Ribonuclease VapC from the Asgard group presents a binder with a mixed chemical problem. The site examined here is largely helical, with aromatic and aliphatic side chains lying among charged ones. A partner has to cover the oily parts while leaving the charges either paired or in water.

Target sequence: MIFLDTTLLVDILRKDRVAISWLNDLEEQALYTSEINVFELYTGLFRVSQGSTTKRKKRALELEQLLSRMEVLTFDRNAAIESAKILSLLMSRGEPIGTRDIMIAGVALSTGITQLVTRNIQEFQRIPGIRVDSY

Starting design, a 74-residue minibinder: QSYSREELEALSAQELVDLFREMLRRKGIDPDRFDLSPDNPEGVFEAGEYAMENAMLTGEDFALMVAMMRRFFQ

Predicted starting complex, target first:
Amino acid sequence: MIFLDTTLLVDILRKDRVAISWLNDLEEQALYTSEINVFELYTGLFRVSQGSTTKRKKRALELEQLLSRMEVLTFDRNAAIESAKILSLLMSRGEPIGTRDIMIAGVALSTGITQLVTRNIQEFQRIPGIRVDSY
Amino acid sequence: QSYSREELEALSAQELVDLFREMLRRKGIDPDRFDLSPDNPEGVFEAGEYAMENAMLTGEDFALMVAMMRRFFQ
Repeated sequence: MIFLDTTLLVDILRKDRVAISWLNDLEEQALYTSEINVFELYTGLFRVSQGSTTKRKKRALELEQLLSRMEVLTFDRNAAIESAKILSLLMSRGEPIGTRDIMIAGVALSTGITQLVTRNIQEFQRIPGIRVDSY
Repeated sequence: QSYSREELEALSAQELVDLFREMLRRKGIDPDRFDLSPDNPEGVFEAGEYAMENAMLTGEDFALMVAMMRRFFQ
């Protein structure tokens, strides 16, 4: 079980050869992301497709085709409880990280996923119980 | 009341915006701070990013926000 952060998915959508090769090497793995990540992907997609209905439709189709290769997890009550534990610990250490990163980690850990792939290594390395891989 | 992805996709754009306004109010966010209309995706995206940074969102809130975004890309 591997959680794919937004940074990897953006690079795949941008046709980055390293990111695509990394994903193809994982095809026998159970792949996950979250609705938090989907929201970020659509936000970015809107900004880069400004003013063109045709570009928007094409890019949205590509995004949904990518998402069909993975399970999109929700931020439920168990994820919120796990996020609160992470936040409390990091605040007690004086090591705050962004609310987004805590919520994503909460989804992964509450689901039992301990491996996460991202370019945002330093932020996620502070979260106990997560093995962070980069591509 | 929770909605499935299929139920959210069946709603009109105005119905989705109305649900989003209600969600913002429940989080203590004044929806009139944003230009929320079915044909203004920029205002909706701004409000969604604000809510994510300033409120505790649920899976139902994210499902609603994703449904709205998919609507703008259809």

The starting design met the target with its third and fourth helices. Helix 3 lay against target F39 and F46 and formed a salt bridge to target R47, while helix 4 ran from target I36 and F75 past Y42 to R56. All structures and binding effects described here came from computation, not measurement.

Each candidate carried one or more swaps in the binder and was compared with the template, meaning the best design up to that point.

## Candidate 1: R5K+F45Q+M69R+F73Y

The predicted binding outlook for R5K+F45Q+M69R+F73Y was negative. The model could not place this binder reliably, so there were no new contacts to read. Binder M69 had rested on target F39 and Y42, and putting a charged arginine against those rings may have been costly, though any of the swaps could have contributed.

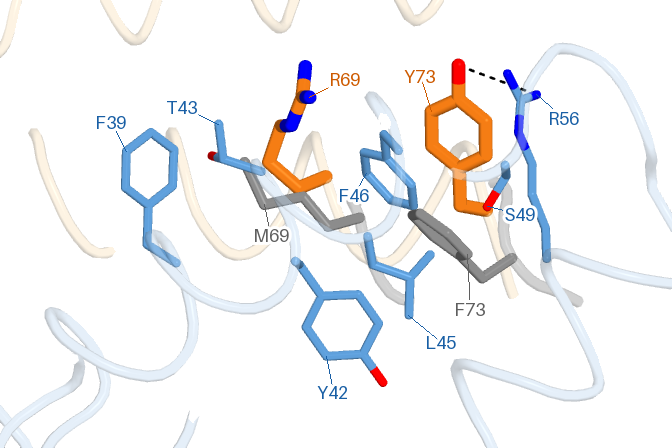
F73Y and M69R near target F39, Y42 and F46, with old side chains in gray, new ones in orange and target residues in blue. These views use one predicted model apiece and draw its polar contacts as dashes; some don't hold up in repeat predictions, and the text doesn't count them.

## Candidate 2: E42K

E42K was expected to leave binding about as it was. The lysine leaned on target F46 just as the glutamate had. Since reversing the charge mattered so little, this helix 3 contact probably relied on the carbon stretch that both side chains share. The starting design remained the template.

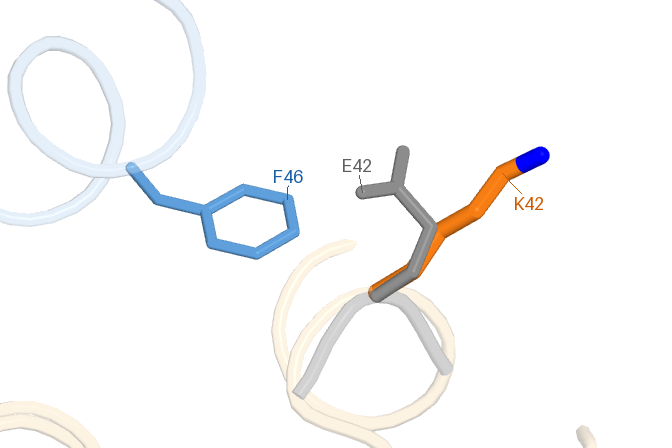
E42K beside target F46.

## Candidate 3: F45I+F62Y+V66K+F73N

Variant F45I+F62Y+V66K+F73N behaved in the model as a compromised binder, with no trustworthy docked arrangement. In the template, binder V66 touched target V38 and F39, while binder F62 and F73 covered largely nonpolar patches. Making all three more polar may have been too much for that face of helix 4, but no single swap could be blamed.

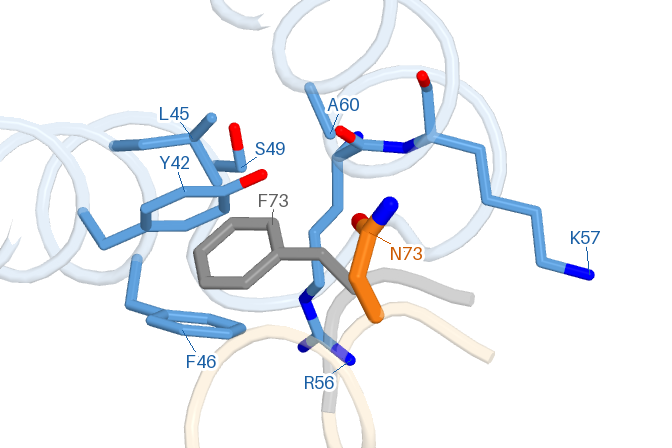
F73N amid target Y42, L45, F46 and R56.

## Candidate 4: F62L

The F62L variant was predicted to bind the target far more tightly than the template did, and it became the new template. The helix 4 phenylalanine had touched target E35, I36 and M103, and leucine kept the first two. Meanwhile, on helix 3, binder M52 settled against target R100 and binder E53 formed a salt bridge with it. The smaller side chain may have let the binder seat itself in a way that brought this arginine within reach.

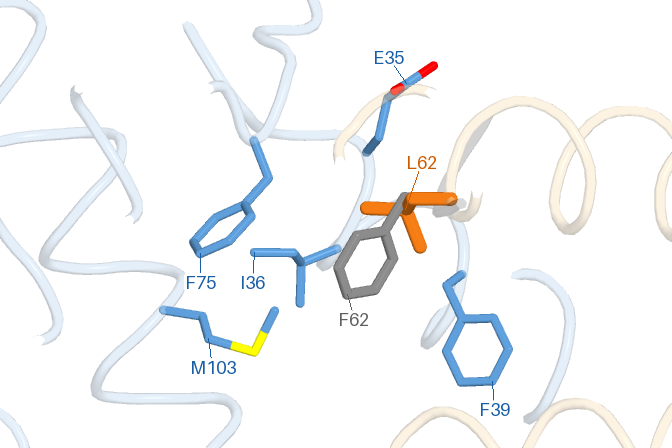
F62L with target E35, I36 and M103.

## Candidate 5: E53D

E53D appeared beneficial to predicted binding and was carried forward. Aspartate preserved the salt bridge to target R100, and binder E49 now paired with that arginine too. Being one carbon shorter than glutamate, aspartate may have held R100 where both acids could reach it.

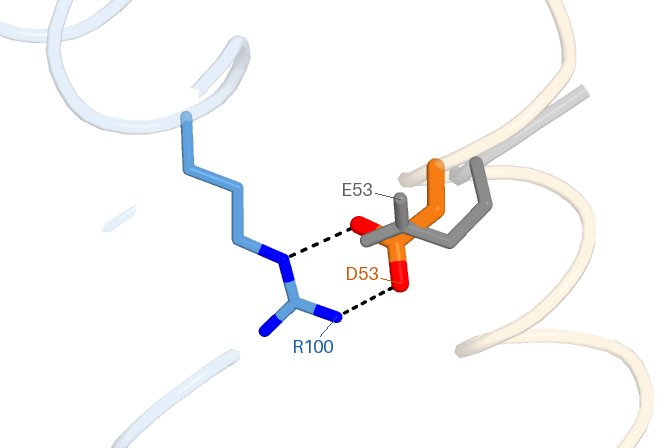
E53D and target R100.

## Candidate 6: E42S+F45Y

For E42S+F45Y, the computed binding outlook was unfavorable. Serine only grazed target F46 and Q50, whereas glutamate had rested on F46. Tyrosine kept the contacts of binder F45 with target T43 and F46. Either the thinner cover on F46 or the cost of accommodating a new hydroxyl could explain the decline.

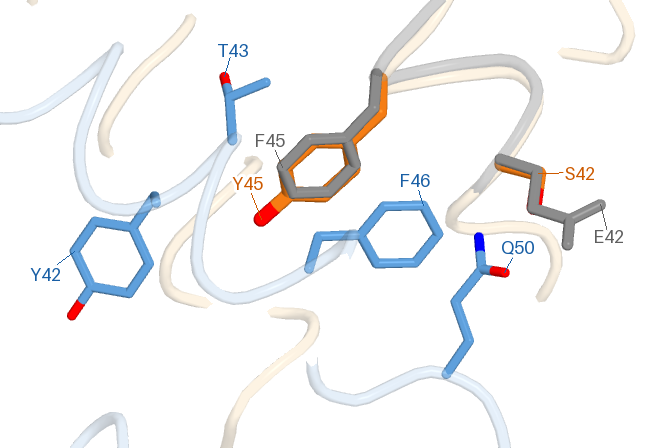
F45Y and E42S near target T43, F46 and Q50.

## Candidate 7: L62I+M69A

L62I+M69A was expected to improve binding, and the pair joined the template. Isoleucine retained the leucine's contacts with target I36 and F75 and also touched E35. Alanine gave up target T43 but stayed against F39 and Y42. Binder F45 gained contact with those same rings, and binder M52 reached target I36. Trimming the methionine plausibly made room for a closer fit, although neither swap was tested alone.

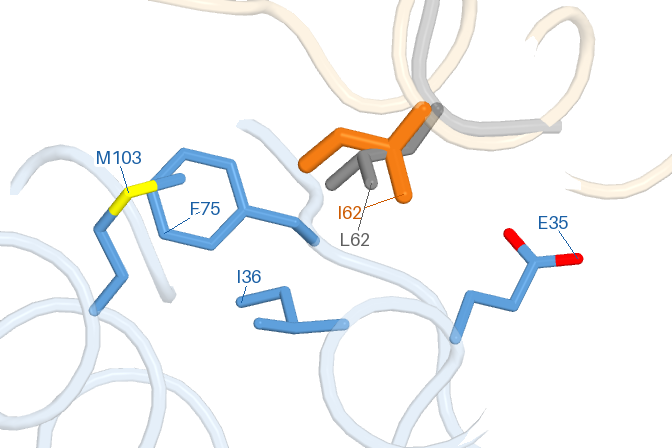
L62I among target E35, I36 and F75.

## Candidate 8: F45G+R71K

Variant F45G+R71K was modelled as roughly equivalent to the template and was not kept. Binder F45 had spanned target F39, Y42, T43 and F46, a patch that glycine hardly brushed. However, binder A69 and F72 picked up target F46, and binder E49 hydrogen-bonded to target T43, which perhaps made up for the missing ring. Neither arginine nor lysine at binder position 71 made lasting contact.

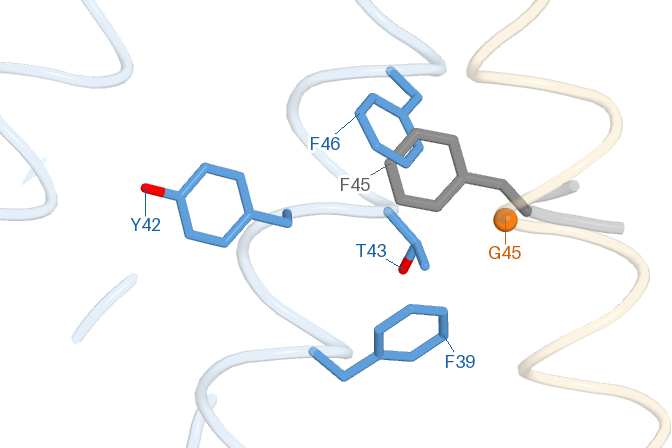
F45G facing target F39, Y42, T43 and F46.

## Candidate 9: R70L

The modelled complex with the R70L variant was less tight than that with the template. Binder R70 did two jobs on helix 4, lying against target Y42 while its charged tip paired with target E64. Leucine could do only the first. The lost salt bridge was the likeliest cause, and new contacts elsewhere, with target Q50 and M103, did not compensate.

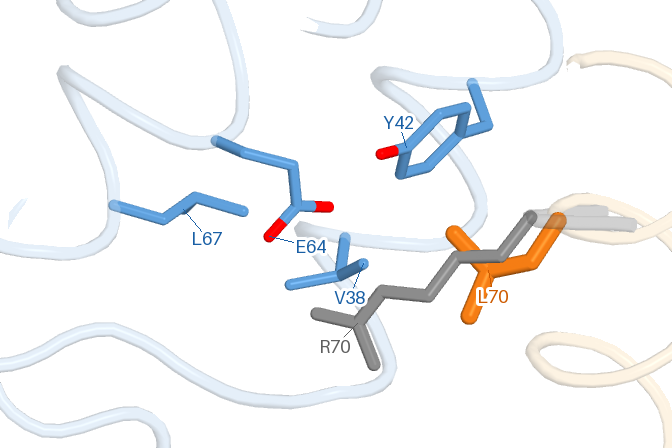
R70L with target Y42 and E64.

## Candidate 10: E42Q+F45L+E49D+R70H

E42Q+F45L+E49D+R70H looked detrimental to predicted binding. Histidine, like leucine before it, stayed on target Y42 without bridging to E64. Binder L45 lost target Y42, binder D49 kept target R100 but lost T43 and R47, and binder Q42 traded target F46 for a hydrogen bond to Q50. The result fit a role for the E64 salt bridge, though the other losses could also have mattered.

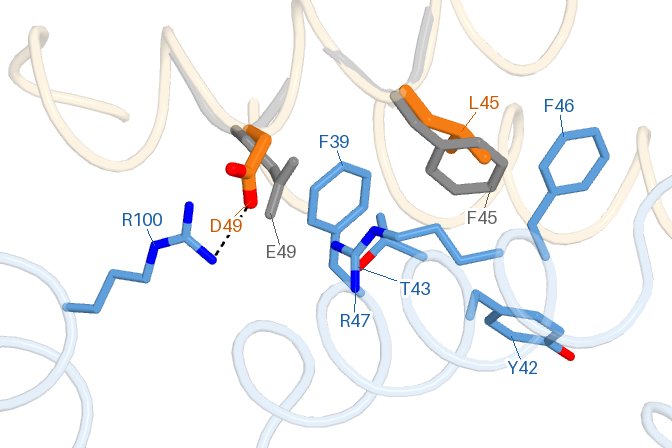
F45L and E49D near target F39, Y42, R47 and R100.

## Candidate 11: G48A+D53S+F73Y+Q74A

The predicted outlook for G48A+D53S+F73Y+Q74A was neutral, so the template stood. Binder A48 made fuller contact with target F39, Y73 added a hydrogen bond to target S49, and A74 lay against target R56 and K57. On the other side of the ledger, serine reduced the salt bridge with target R100 to a hydrogen bond, and binder F45 and A69 slipped off target F39. Gains and losses may have cancelled.

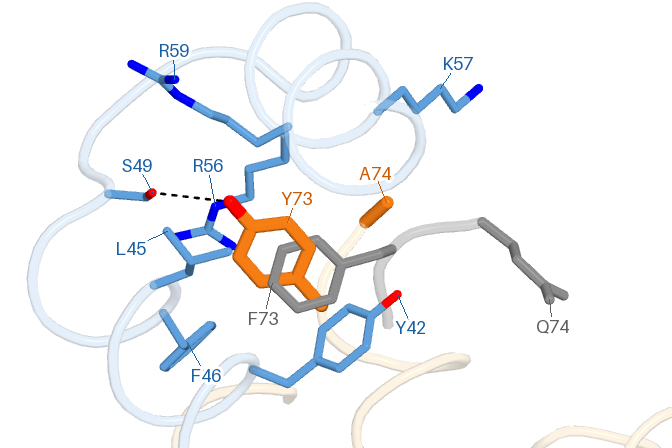
F73Y and Q74A beside target S49, R56 and K57.

## Candidate 12: R5A+F45L+A63Q+A69I

R5A+F45L+A63Q+A69I was expected to weaken binding. Binder positions 5 and 63 had little or no contact before or after. Leucine at 45 lost target F39 and Y42, isoleucine at 69 exchanged F39 for T43, and binder V66 came away from target E35 and V38. The larger residue at 69 may have nudged helix 4 outward, but its effect could not be separated from the rest.

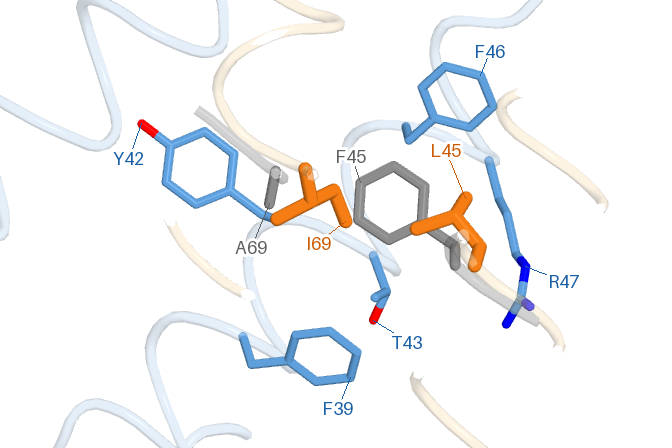
F45L and A69I around target F39, Y42 and T43.

## Candidate 13: G48E+R70K

In the predictions, variant G48E+R70K behaved as a poorer binder. Lysine preserved both of the arginine's interactions, with target Y42 and E64. Glutamate pressed against target F39, which glycine had only skimmed, and binder F45 lost target F39 and Y42. That cast suspicion on the new acid in helix 3 without clearing the lysine.

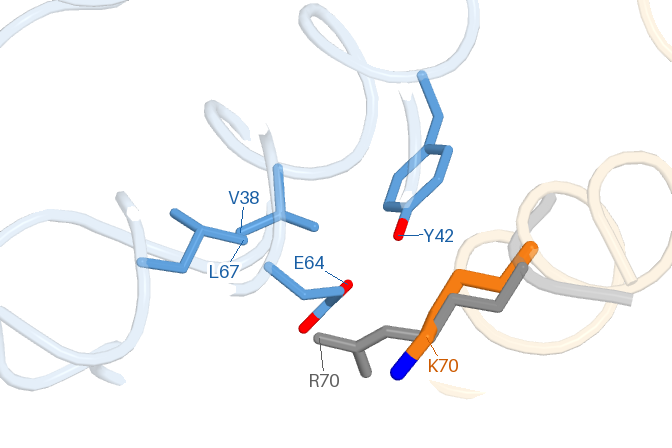
R70K with target Y42 and E64.

## Candidate 14: R5H+E49D

The R5H+E49D variant was computed to bind about as tightly as the template and was set aside. Binder position 5 stayed clear of the target. At 49, aspartate gave up target T43 and the salt bridge to R47, but kept the bridge to R100 and added a hydrogen bond there involving the backbone. The R47 pairing therefore seemed dispensable.

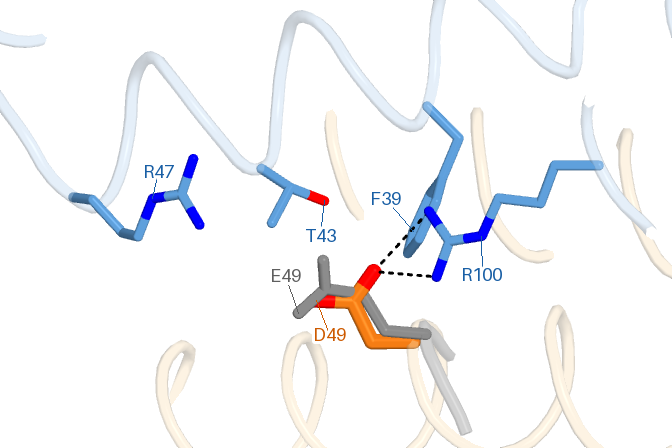
E49D with target T43, R47 and R100.

## Candidate 15: G48D

G48D appeared harmful to predicted binding. Like glutamate earlier, aspartate sat against target F39 while binder F45 lost target F39 and Y42. Binder E49 also left target T43. A carboxylate is costly to shield from water, and an aromatic ring offers it little in return. That could explain why both acids featured in weaker designs while alanine featured in a neutral one.

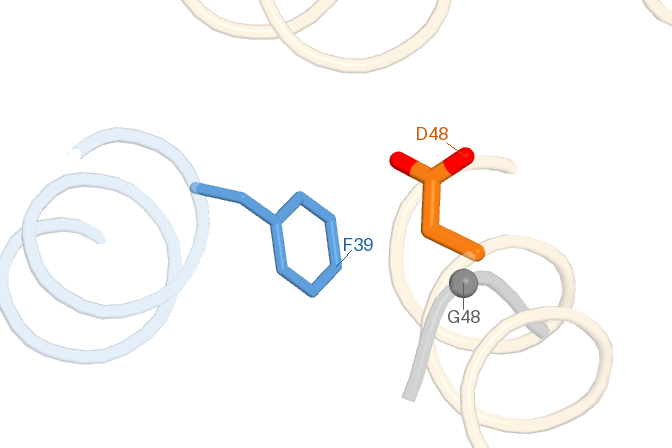
G48D against target F39.

## Candidate 16: E42V+F45G+E49L+F73A

E42V+F45G+E49L+F73A had a positive predicted binding outlook and became the template. Valine touched target F46 and Q50. Leucine replaced the salt bridges of binder E49 with nonpolar contacts to target F39, T43 and R100, while binder D53 kept its charge pairing with R100.

Two large rings went at once. Glycine at 45 made only slight contact, and alanine at 73 retained just target Y42 from the phenylalanine's broad footprint. Binder A69 and F72 took up target F46. Removing bulk may have let the helices nestle in while leucine covered F39. F45G had been neutral alongside R71K, so it was probably not sufficient, and the credit belonged to the set.

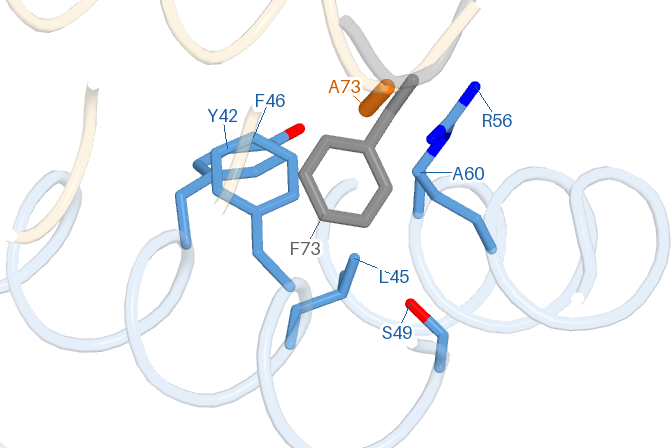
F73A near target Y42, L45, F46 and R56.

## Candidate 17: M52L+D53Q+T58K+A69V

M52L+D53Q+T58K+A69V was expected to make little difference to binding and was not adopted. Binder L52 kept target I36 and F39 and made backbone hydrogen bonds with T99 and R100. Binder Q53 lost the salt bridge to target R100 but hydrogen-bonded to T99, so new polar contacts may have offset the missing charge pair. Binder K58 remained marginal at target F75, and V69 kept the alanine's partners.

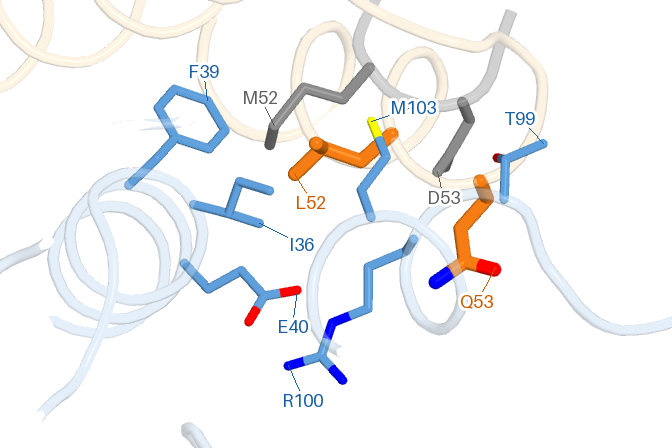
M52L and D53Q with target I36, F39, T99 and R100.

## Candidate 18: A69V

Variant A69V performed in the model much like the template, which stayed in place. Valine touched target F39, Y42 and F46, as alanine had, while binder V66 lost target V38. The site apparently had room for a little more bulk but offered no reward for it.

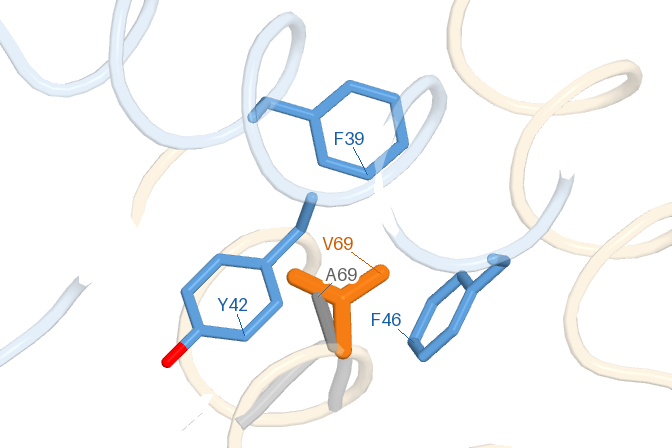
A69V against target F39, Y42 and F46.

## Candidate 19: L49M+M65W

The complex with the L49M+M65W variant was predicted to be less tight than the template's. Tryptophan extended binder position 65 from target F39 across Y42, T43 and F46. However, methionine at 49 lost target R100, binder V42 left target F46, and binder V66 left target E35. The big indole may have displaced its neighbors, though the methionine could have shared the blame.

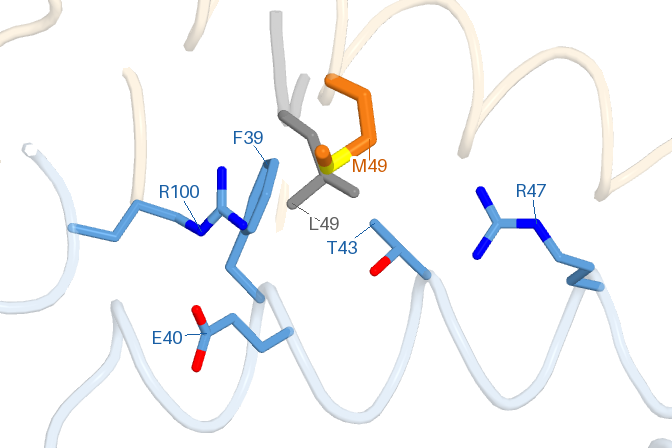
L49M near target F39, T43 and R100.

## What the target wants

The best design overall was candidate 16, which had a confidently modelled interface and was predicted to bind far better than the start. It carried E42V+F45G+E49L+E53D+F62I+M69A+F73A.

Final sequence: QSYSREELEALSAQELVDLFREMLRRKGIDPDRFDLSPDNPVGVGEAGLYAMDNAMLTGEDIALMVAMARRFAQ

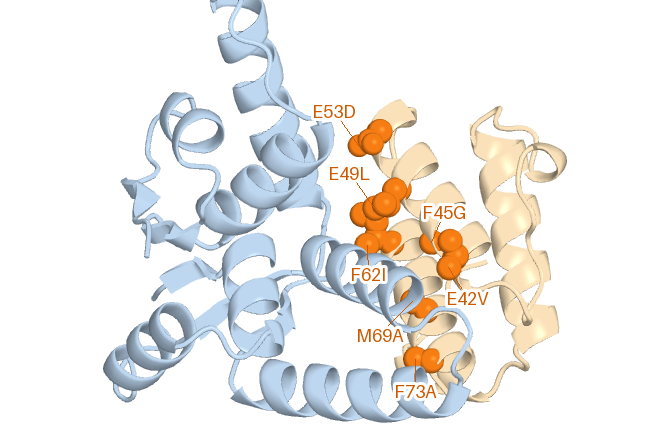
The whole final complex, with the target in pale blue, the binder in pale orange and side chains that differ from the start as orange spheres.

The predictions favored a compact, mostly aliphatic surface over target I36, F39, Y42 and F46. At binder position 62, leucine in place of phenylalanine gave the one large gain, and isoleucine served there in the final design. Binder L49, M52 and M65 covered target F39, V66 met target V38, and P41, V42 and F72 attended to target F46. Position 69 suited alanine or valine, while small residues at 45 and 73 worked as part of a set with V42 and L49.

Charge was favored where it had a specific partner: a short acid at binder 53 for target R100, and an arginine at binder 70 that could lie along target Y42 and reach E64. The backbone of binder G59 supplied a further hydrogen bond to target F75.

The predictions argued against an acid at binder 48 and against giving up the positive charge at 70. More tentatively, since these swaps came in groups, they disfavored charged residues at 66 or 69 and tryptophan at 65. On this target, a side chain that left room for its neighbors often served better in the models than one that touched more of the surface itself.